User: The target is an S9 family peptidase from Burkholderiales, and the binder is a nanobody.

Target sequence: MVFSSPAGAQERVQRSFPADALRGALLVTDPPDVQLNAKTARLAPGARIRGANNLLVLSASLAGQKLLVHYTRDGEGLLKDVWILRTDEAARFWPASAEEAARYRFDPAAQTWTR

Starting nanobody: QVQLQESGGGLVQAGGSLRLSCAASGSISSSDSMGWYRQAPGKEREFVAGIFGRYFPDYADSVKGRFTISRDNAKNTVYLQMNSLKPEDTAVYYCAVIDYGDGPVILGPKGGTIYWGQGTQVTVSS

Predicted structure:
Amino acid sequence: MVFSSPAGAQERVQRSFPADALRGALLVTDPPDVQLNAKTARLAPGARIRGANNLLVLSASLAGQKLLVHYTRDGEGLLKDVWILRTDEAARFWPASAEEAARYRFDPAAQTWTR
Amino acid sequence: QVQLQESGGGLVQAGGSLRLSCAASGSISSSDSMGWYRQAPGKEREFVAGIFGRYFPDYADSVKGRFTISRDNAKNTVYLQMNSLKPEDTAVYYCAVIDYGDGPVILGPKGGTIYWGQGTQVTVSS
């Protein structure tokens, strides 16, 4: 019997980000206060931050770190969902503003933005 | 291995301008951050400006409003436009690339491996 396994190799699970997610630079200052794209912002009550492995991460554990993320806002403009990006996710184009997003079409199955 | 080639340093009068360039080649990911640090004699190397995660410029407070960073992603080249130069800006300027590998994209040394250029001297005379 021959064992064949991809030793040390890991397939990255593709995450499906919602169409209203935007790319941003998050600096966790003093949670729930943060900076988003160098401007003051705030995490919503019950905001969910997911690490590169897609597990929940406490905002306090991220203090002082500047992170490349995808994020959504709630109806009051507070940060609701936050995903800390892996390098493979960051390598793909994603809009950084609603205005930029409006110039593209989003394919949710492919997770791509095209003109 | 990442190879970095800086250019554009030199001697300039206070109030003048310089434009630094840094071309990266070798094993560089499109998601890597590129930027500039500087080191004056007798001081620690300090962050100047960077393009965080290909999209987001960031600046040290001491250079905000005077320096502008930009990146040509097709050429993996980062530029630093330095205006309104002051004698305090005198330093060796180092291009840096931060390689995050497979991990999360986090700005700074704790986020990944930093590759340094050889540095280019900027001297601002009063």
């Amino acid at each position: 019997m021959v064992f064949s396994s991809p030793a040390g190799a890991q397939e990255r699970v593709q995450r499906s980000f919602p169409a209203d997610a935007l790319r941003g630079a998050l600096l966790v200052t003093d949670p729930p206060d943060v900076q988003l794209n160098a401007k003051t912002a705030r995490l919503a009550p019950g905001a969910r931050i997911r690490g590169a492995n897609n597990l929940l991460v406490l905002s306090a554990s991220l203090a002082g770190q500047k992170l490349l993320v995808h994020y959504t806002r709630d109806g009051e403009g507070l940060l609701k969902d936050v995903w800390i990006l892996r390098t493979d996710e960051a390598a793909r184009f994603w809009p950084a503003s609603a205005e930029e997003a409006a110039r593209y079409r989003f394919d949710p199955a492919a997770q791509t933005w095209t003109r | 291995q990442v190879q970095l080639q800086e250019s554009g340093g030199g001697l300039v009068q206070a109030g003048g301008s310089l434009r630094l360039s840094c071309a990266a080649s070798g094993s560089i990911s499109s998601s890597d951050s590129m930027g500039w640090y500087r080191q004056a004699p007798g001081k620690e190397r300090e962050f100047v400006a960077g393009i965080f995660g290909r999209y987001f410029p960031d600046y040290a407070d001491s250079v905000k409003g005077r320096f502008t960073i930009s990146r040509d992603n097709a050429k993996n080249t980062v530029y630093l436009q330095m205006n309104s130069l002051k004698p305090e800006d005198t330093a060796v300027y180092y291009c840096a690339v931060i390689d995050y590998g497979d991990g999360p994209v986090i700005l700074g040394p704790k986020g990944g491996t930093i590759y340094w250029g050889q540095g280019t001297q900027v001297t601002v005379s009063s």

Where do they meet?

Reply: The site spans target strands carrying Arg23 to Ala25 and Gln65 to Leu68, a helix carrying Thr87, Ala90 and Ala91, and nearby loops. Numbering is sequential along each chain, with no antibody scheme. No experiments stand behind these structures or outcomes; all are predictions. Each variant is compared with the best design so far, the reference.

User: Does changing binder valine 105 to serine give poorer or better binding than the reference?

Reply: Poorer, by prediction. In CDR3, Val105 forms backbone hydrogen bonds with target Leu68 and Leu85 and rests against Leu68 and Thr87. Serine yields no reliable model of the complex, which suggests that nonpolar bulk matters here.

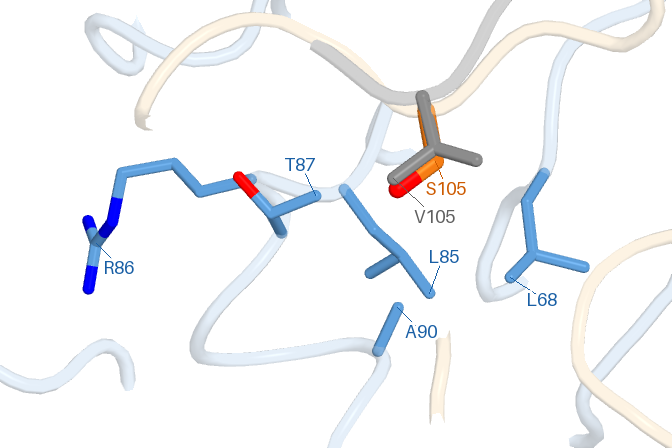
Valine 105 to serine, with the old side chain gray, the new one orange, and target residues, including Leu68 and Thr87, blue. Only one of the repeated predictions is pictured each time, with dashes for its possible hydrogen bonds; the description keeps to bonds found in a majority of the models.

User: Pick the word for binding after aspartate 58 to glutamate: stronger or weaker?

Reply: Stronger, as modelled. This CDR2 residue keeps its salt bridge to target Lys66 and now also lies against it, plausibly through its extra reach. Binder Phe52 gains contact with target Ala90. This variant becomes the reference.

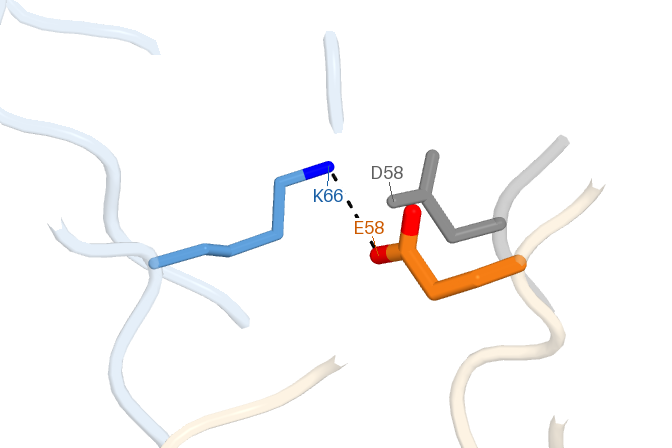
Aspartate 58 to glutamate, with target Lys66.

User: Consider tyrosine 55 to asparagine. Does it raise, lower or preserve binding?

Reply: It raises predicted binding greatly and is carried forward. Both residues hydrogen-bond from CDR2 to the target's Trp94 backbone, but asparagine trades contact with Ala96 for Phe93 and adds a hydrogen bond to Arg23. Binder Arg54 gains a backbone hydrogen bond with target Ala90 and contact with Ala91, while binder Ser31 and Phe52 lose some packing. The smaller side chain may let CDR2 settle against the helix.

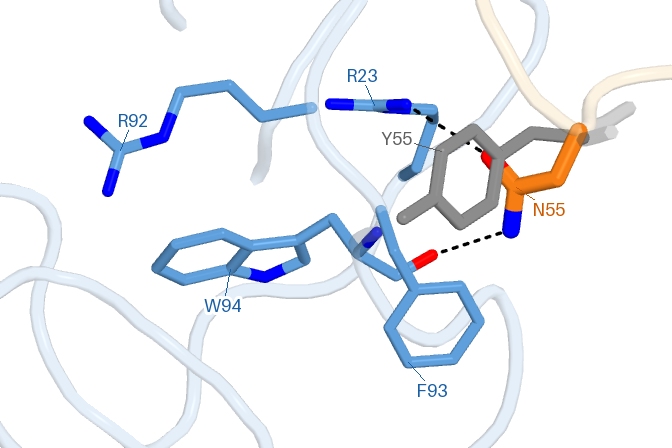
Tyrosine 55 to asparagine near target Arg23, Phe93 and Trp94, with the old binder overlaid on the new pose.

User: Rate glycine 53 to glutamate as positive, negative or null for affinity.

Reply: Negative, the prediction says. Glycine only grazes the target helix, whereas glutamate forms a salt bridge with target Arg23. Binder Ser31 and Phe52 regain their packing, but Arg54 loses its hold on target Ala90, Ala91 and Phe93, which apparently costs more.

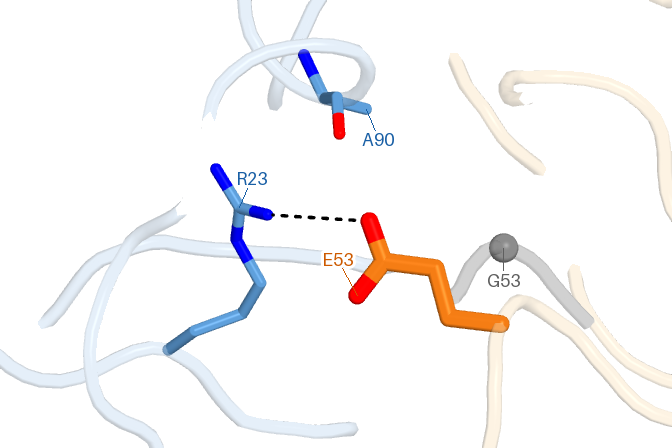
Glycine 53 to glutamate near target Arg23 and Ala90, with the old binder overlaid on the new pose.

User: After glycine 103 to proline, how well does the nanobody bind?

Reply: Far less well, by prediction. This CDR3 glycine lies lightly beside target Ala52 and Leu85 to Thr87. With proline the binder docks differently, and the new residue merely brushes target Ala38. The loop may need glycine's flexibility or small size.

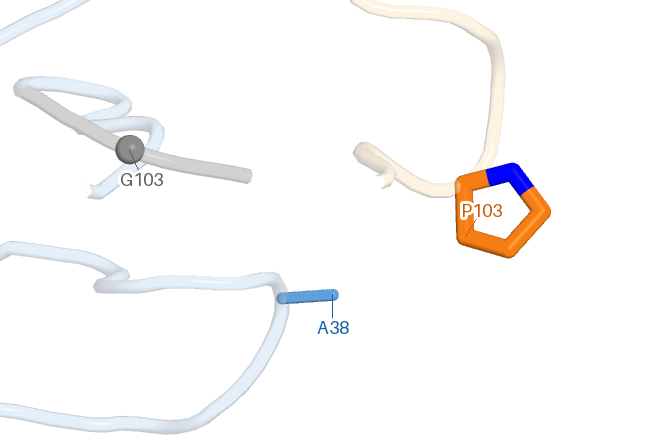
Glycine 103 to proline near target Ala38, with the old binder overlaid on the new pose.

User: A colleague wonders how proline 104 to phenylalanine compares with the reference. What is your view?

Reply: It is predicted to bind more poorly. Proline touches target Ala52, and phenylalanine adds Leu67 and Ile84. The added contacts don't explain the decline; perhaps proline's rigidity helps shape CDR3.

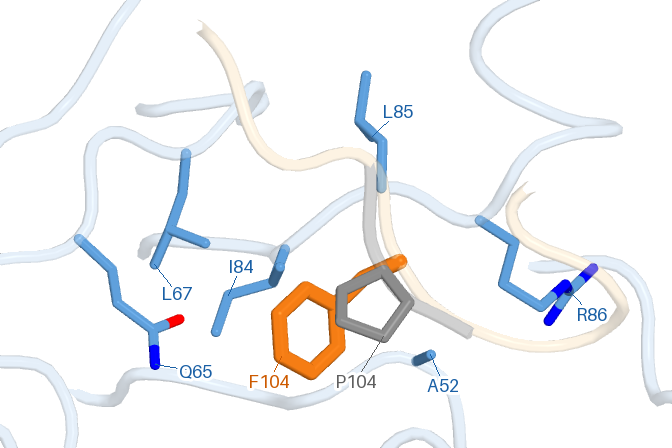
Proline 104 to phenylalanine, with target Ala52, Leu67 and Ile84.

User: Is binding stronger or weaker with glycine 103 to phenylalanine?

Reply: Much weaker, as computed. The binder shifts, and the ring lands on target Ala25 and Lys66, away from glycine's neighbours. Binder Asp102 loses its salt bridge to target Arg12, and binder Ser31 leaves target Ala91. As with proline, the original arrangement seems unable to accommodate the replacement.

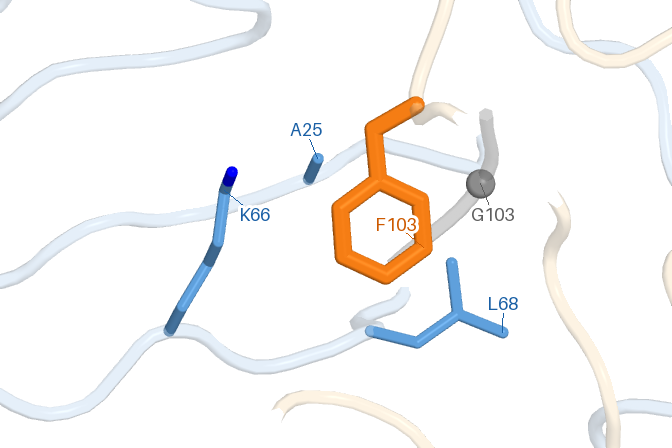
Glycine 103 to phenylalanine near target Ala25, Lys66 and Leu68, with the old binder overlaid on the new pose.

User: Does serine 31 to asparagine raise, lower or preserve binding?

Reply: It roughly preserves predicted binding. Either CDR1 residue rests against target Ala91, and binder Arg54 loses contact with target Phe93 at little apparent cost. Serine stays.

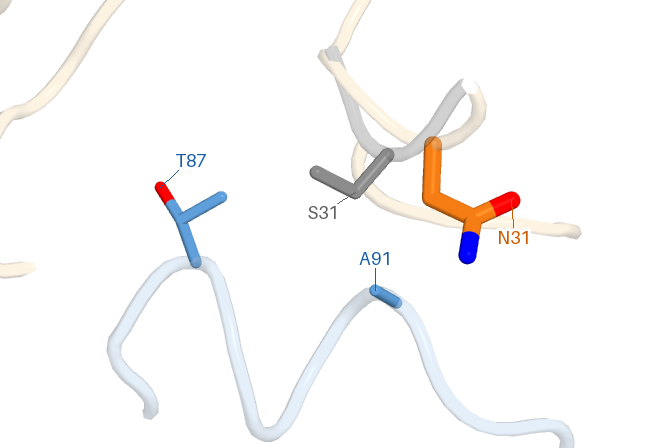
Serine 31 to asparagine, with target Thr87 and Ala91.

User: Is valine 105 to isoleucine positive, negative or null for affinity?

Reply: Positive, as modelled. The backbone hydrogen bonds to target Leu68 and Leu85 persist, and packing extends from Leu68 and Arg86 to Thr87. The extra carbon probably fills the space better while keeping the branched shape that suits an extended backbone. Isoleucine joins the reference.

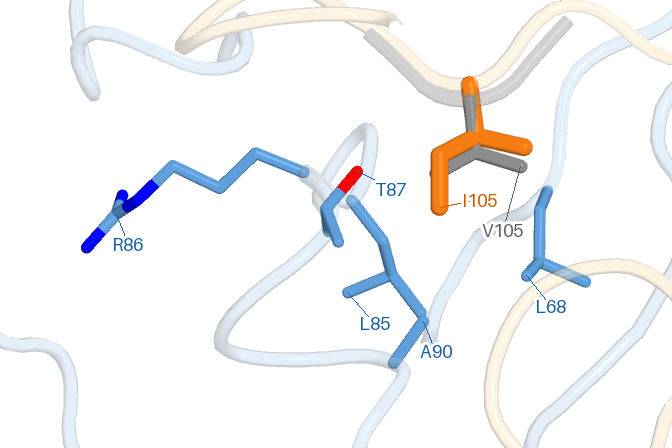
Valine 105 to isoleucine, with target Leu68, Leu85, Arg86 and Thr87.

User: How well does it bind after serine 31 to glutamate?

Reply: About as well as before, by prediction. Glutamate touches target Ala91 just as serine does, and its charge finds no partner. The reference is unchanged.

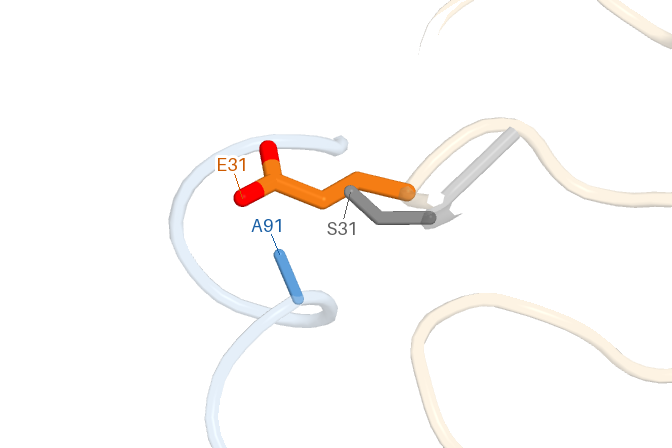
Serine 31 to glutamate, with target Ala91.

User: Does combining glycine 53 to phenylalanine, tyrosine 100 to leucine and leucine 107 to aspartate give poorer or better binding?

Reply: Far poorer predicted binding, with no dependable placement of the binder. Gly53 and Tyr100 only skim the target helix, but Leu107 in CDR3 nestles against target Ala25 and Lys66 to Leu68. A charge on that largely nonpolar patch could be costly, though no substitution can be blamed alone.

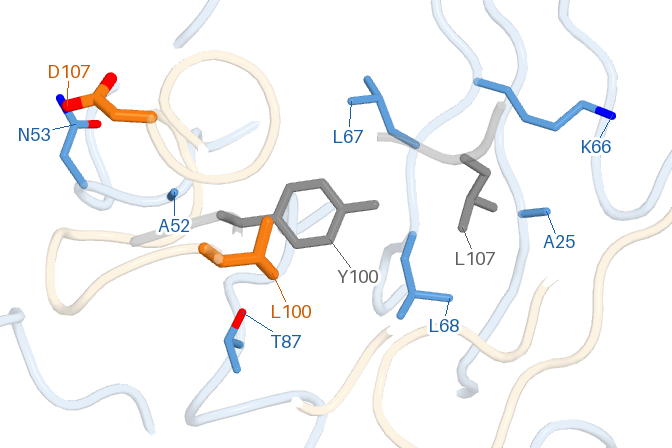
Leucine 107 to aspartate and tyrosine 100 to leucine, overlaid on the earlier pose near target Ala25, Lys66, Leu68 and Thr87.

User: Stronger or weaker: which fits isoleucine 105 to threonine?

Reply: Weaker by a large predicted margin. Threonine keeps the backbone pairing and adds hydrogen bonds to the target backbone from Leu85 to Thr87. It still touches Leu68 but swaps packing against Arg86 and Thr87 for Ala90. The new bonds probably fail to repay stripping water from a hydroxyl and losing nonpolar bulk, consistent with the serine result.

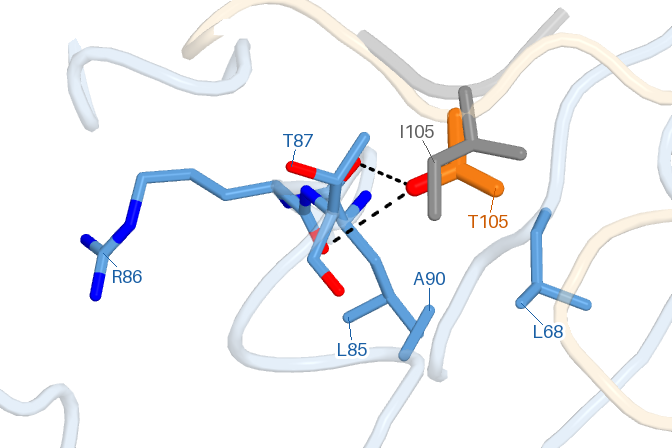
Isoleucine 105 to threonine, with target Leu68, Leu85 to Thr87, and Ala90.

User: Consider serine 31 to tryptophan, phenylalanine 56 to isoleucine and leucine 107 to glutamate together. Does binding rise, fall or hold?

Reply: Predicted binding falls steeply, and no convincing complex emerges. In the reference, Ser31 touches target Ala91, Phe56 in CDR2 covers target Arg23 to Ala25 and Leu68, and Leu107 shares that surface. Losing the ring or adding charge could spoil this packing, but the effects are not separable.

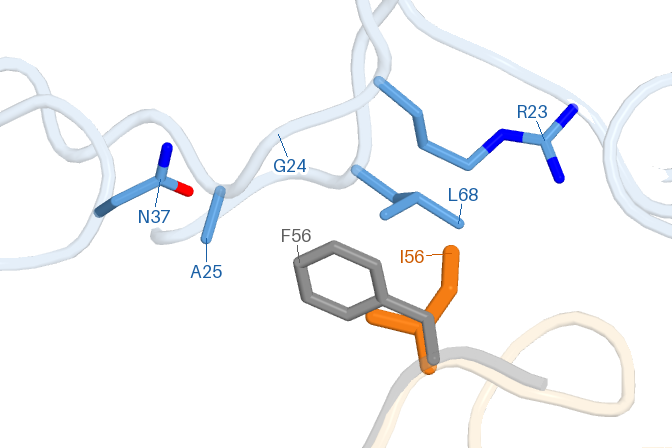
Phenylalanine 56 to isoleucine, overlaid on the earlier pose near target Arg23 to Ala25 and Leu68.

User: How do you rate glutamate 58 to aspartate, leucine 107 to phenylalanine and proline 109 to leucine together?

Reply: Positive for computed affinity, and all are carried forward. Asp58 keeps the salt bridge to target Lys66. Phe107 keeps leucine's packing partners and its backbone hydrogen bond to Lys66, while position 109 has no lasting target contact either way. The ring may cover the patch more fully, but its contribution is not isolated.

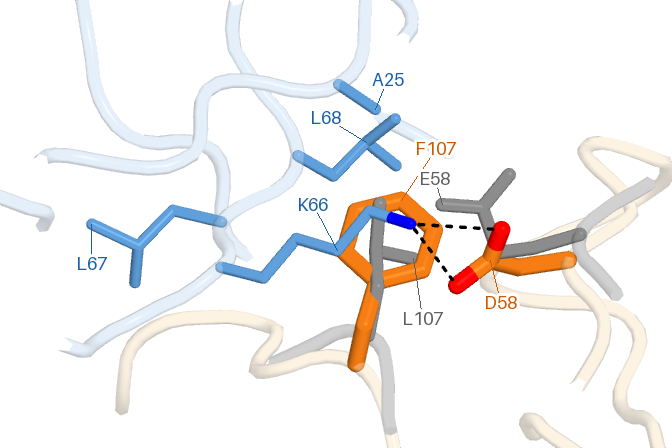
Leucine 107 to phenylalanine and glutamate 58 to aspartate, with target Ala25 and Lys66 to Leu68.

User: After serine 27 to glutamate, glycine 53 to serine and isoleucine 106 to valine, how well does it bind?

Reply: Less well, by prediction. Neither Glu27 nor Ser53 engages the target steadily, while Val106 sits more firmly on target Leu67 than isoleucine does. Binder Ser31 moves from target Ala91 to Thr87, binder Phe52 gains packing, and Arg54 loses its helix contacts. This echoes glutamate at 53, implicating that position without proving it responsible.

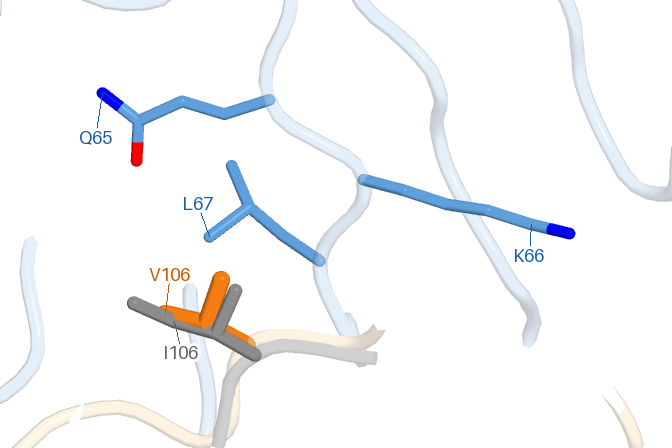
Isoleucine 106 to valine, with target Gln65, Lys66 and Leu67.

User: Would you expect proline 104 to isoleucine to bind better or more poorly than the reference?

Reply: More poorly, as modelled. Its contact moves from target Ala52 to Ile84, and binder Ile105 loses its backbone hydrogen bond to target Leu85 and its packing against Arg86. New contacts from binder Ser31, Arg54 and Tyr100 apparently cannot compensate. Again, proline may be shaping the loop.

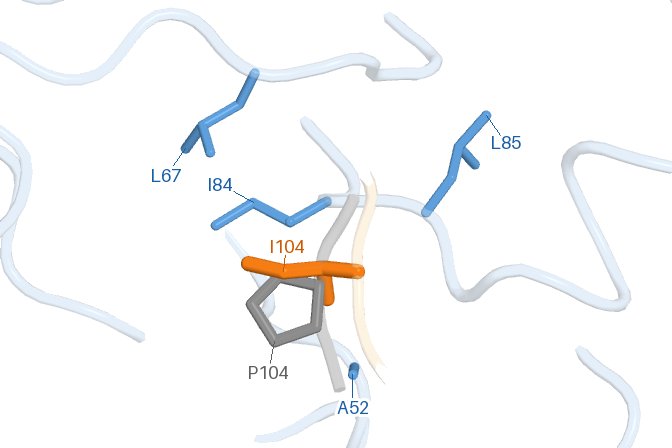
Proline 104 to isoleucine, with target Ala52, Ile84 and Leu85.

User: Pick the word for isoleucine 106 to phenylalanine: stronger or weaker?

Reply: Weaker, in the prediction. Isoleucine brushes target Gln65 to Leu67, whereas the ring presses on Leu67, and binder Gly101 gains a hydrogen bond to target Thr87. However, binder Pro104 parts from target Ala52, and binder Ile105 from target Leu85 and Arg86. The bulk seems to unseat its neighbours.

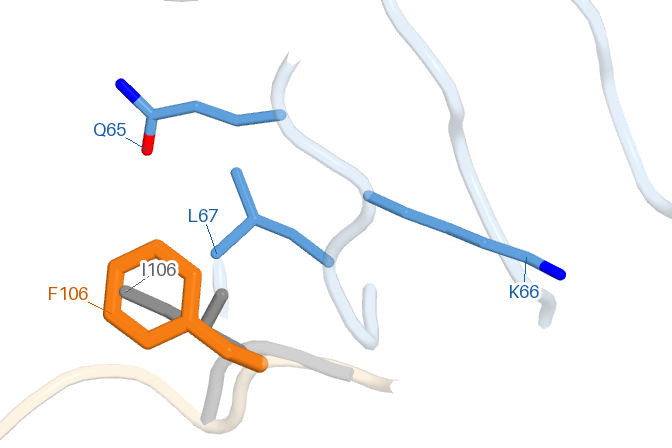
Isoleucine 106 to phenylalanine, with target Gln65, Lys66 and Leu67.

User: Does phenylalanine 56 to glutamine raise, lower or preserve binding?

Reply: It lowers predicted binding sharply, leaving no trustworthy bound arrangement. A flexible polar amide presumably cannot replace a flat ring lying across target Arg23, Gly24, Ala25 and Leu68.

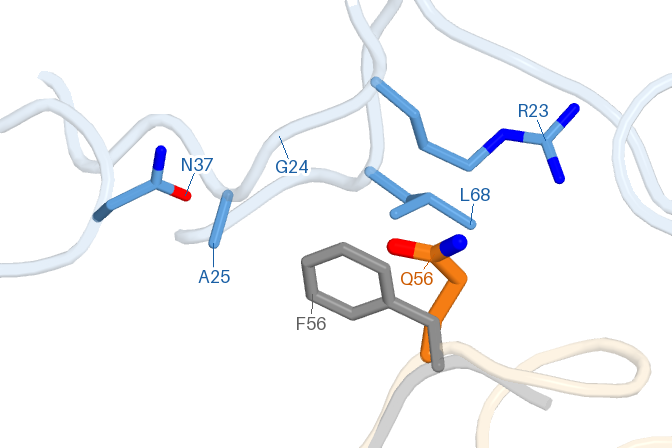
Phenylalanine 56 to glutamine, overlaid on the earlier pose near target Arg23 to Ala25 and Leu68.

User: Which design is best overall?

Reply: The one carrying tyrosine 55 to asparagine, valine 105 to isoleucine, leucine 107 to phenylalanine and proline 109 to leucine, with position 58 back at aspartate. It is predicted to bind far better than the start, with a confidently modelled interface.

Final sequence: QVQLQESGGGLVQAGGSLRLSCAASGSISSSDSMGWYRQAPGKEREFVAGIFGRNFPDYADSVKGRFTISRDNAKNTVYLQMNSLKPEDTAVYYCAVIDYGDGPIIFGLKGGTIYWGQGTQVTVSS

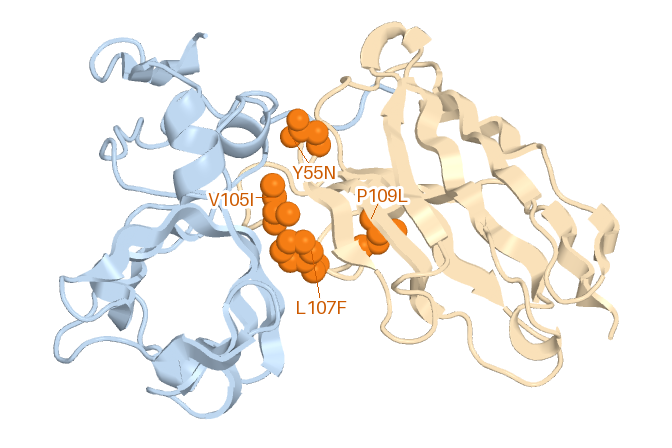
The final complex, with the target pale blue, the binder pale orange, and side chains that differ from the start as orange spheres.

User: What does this target want from a binder?

Reply: The predictions favor a CDR3 whose backbone pairs with target Lys66, Leu68 and Leu85 and carries nonpolar side chains: isoleucine at 105, and phenylalanine or leucine at 107. In CDR2 they favor the Phe56 ring, asparagine over tyrosine at 55, and Arg54 seated against the target helix. Acidic binder residues at 58 and 102 meet target Lys66 and Arg12, while position 31 tolerates polar alternatives.

They disfavor polar side chains at binder positions 56 and 105, possibly acids at 107, a bulky ring at 106, and replacing Gly53, Gly103 or Pro104. Those last residues touch the target only modestly but appear to position the ones that carry the interface.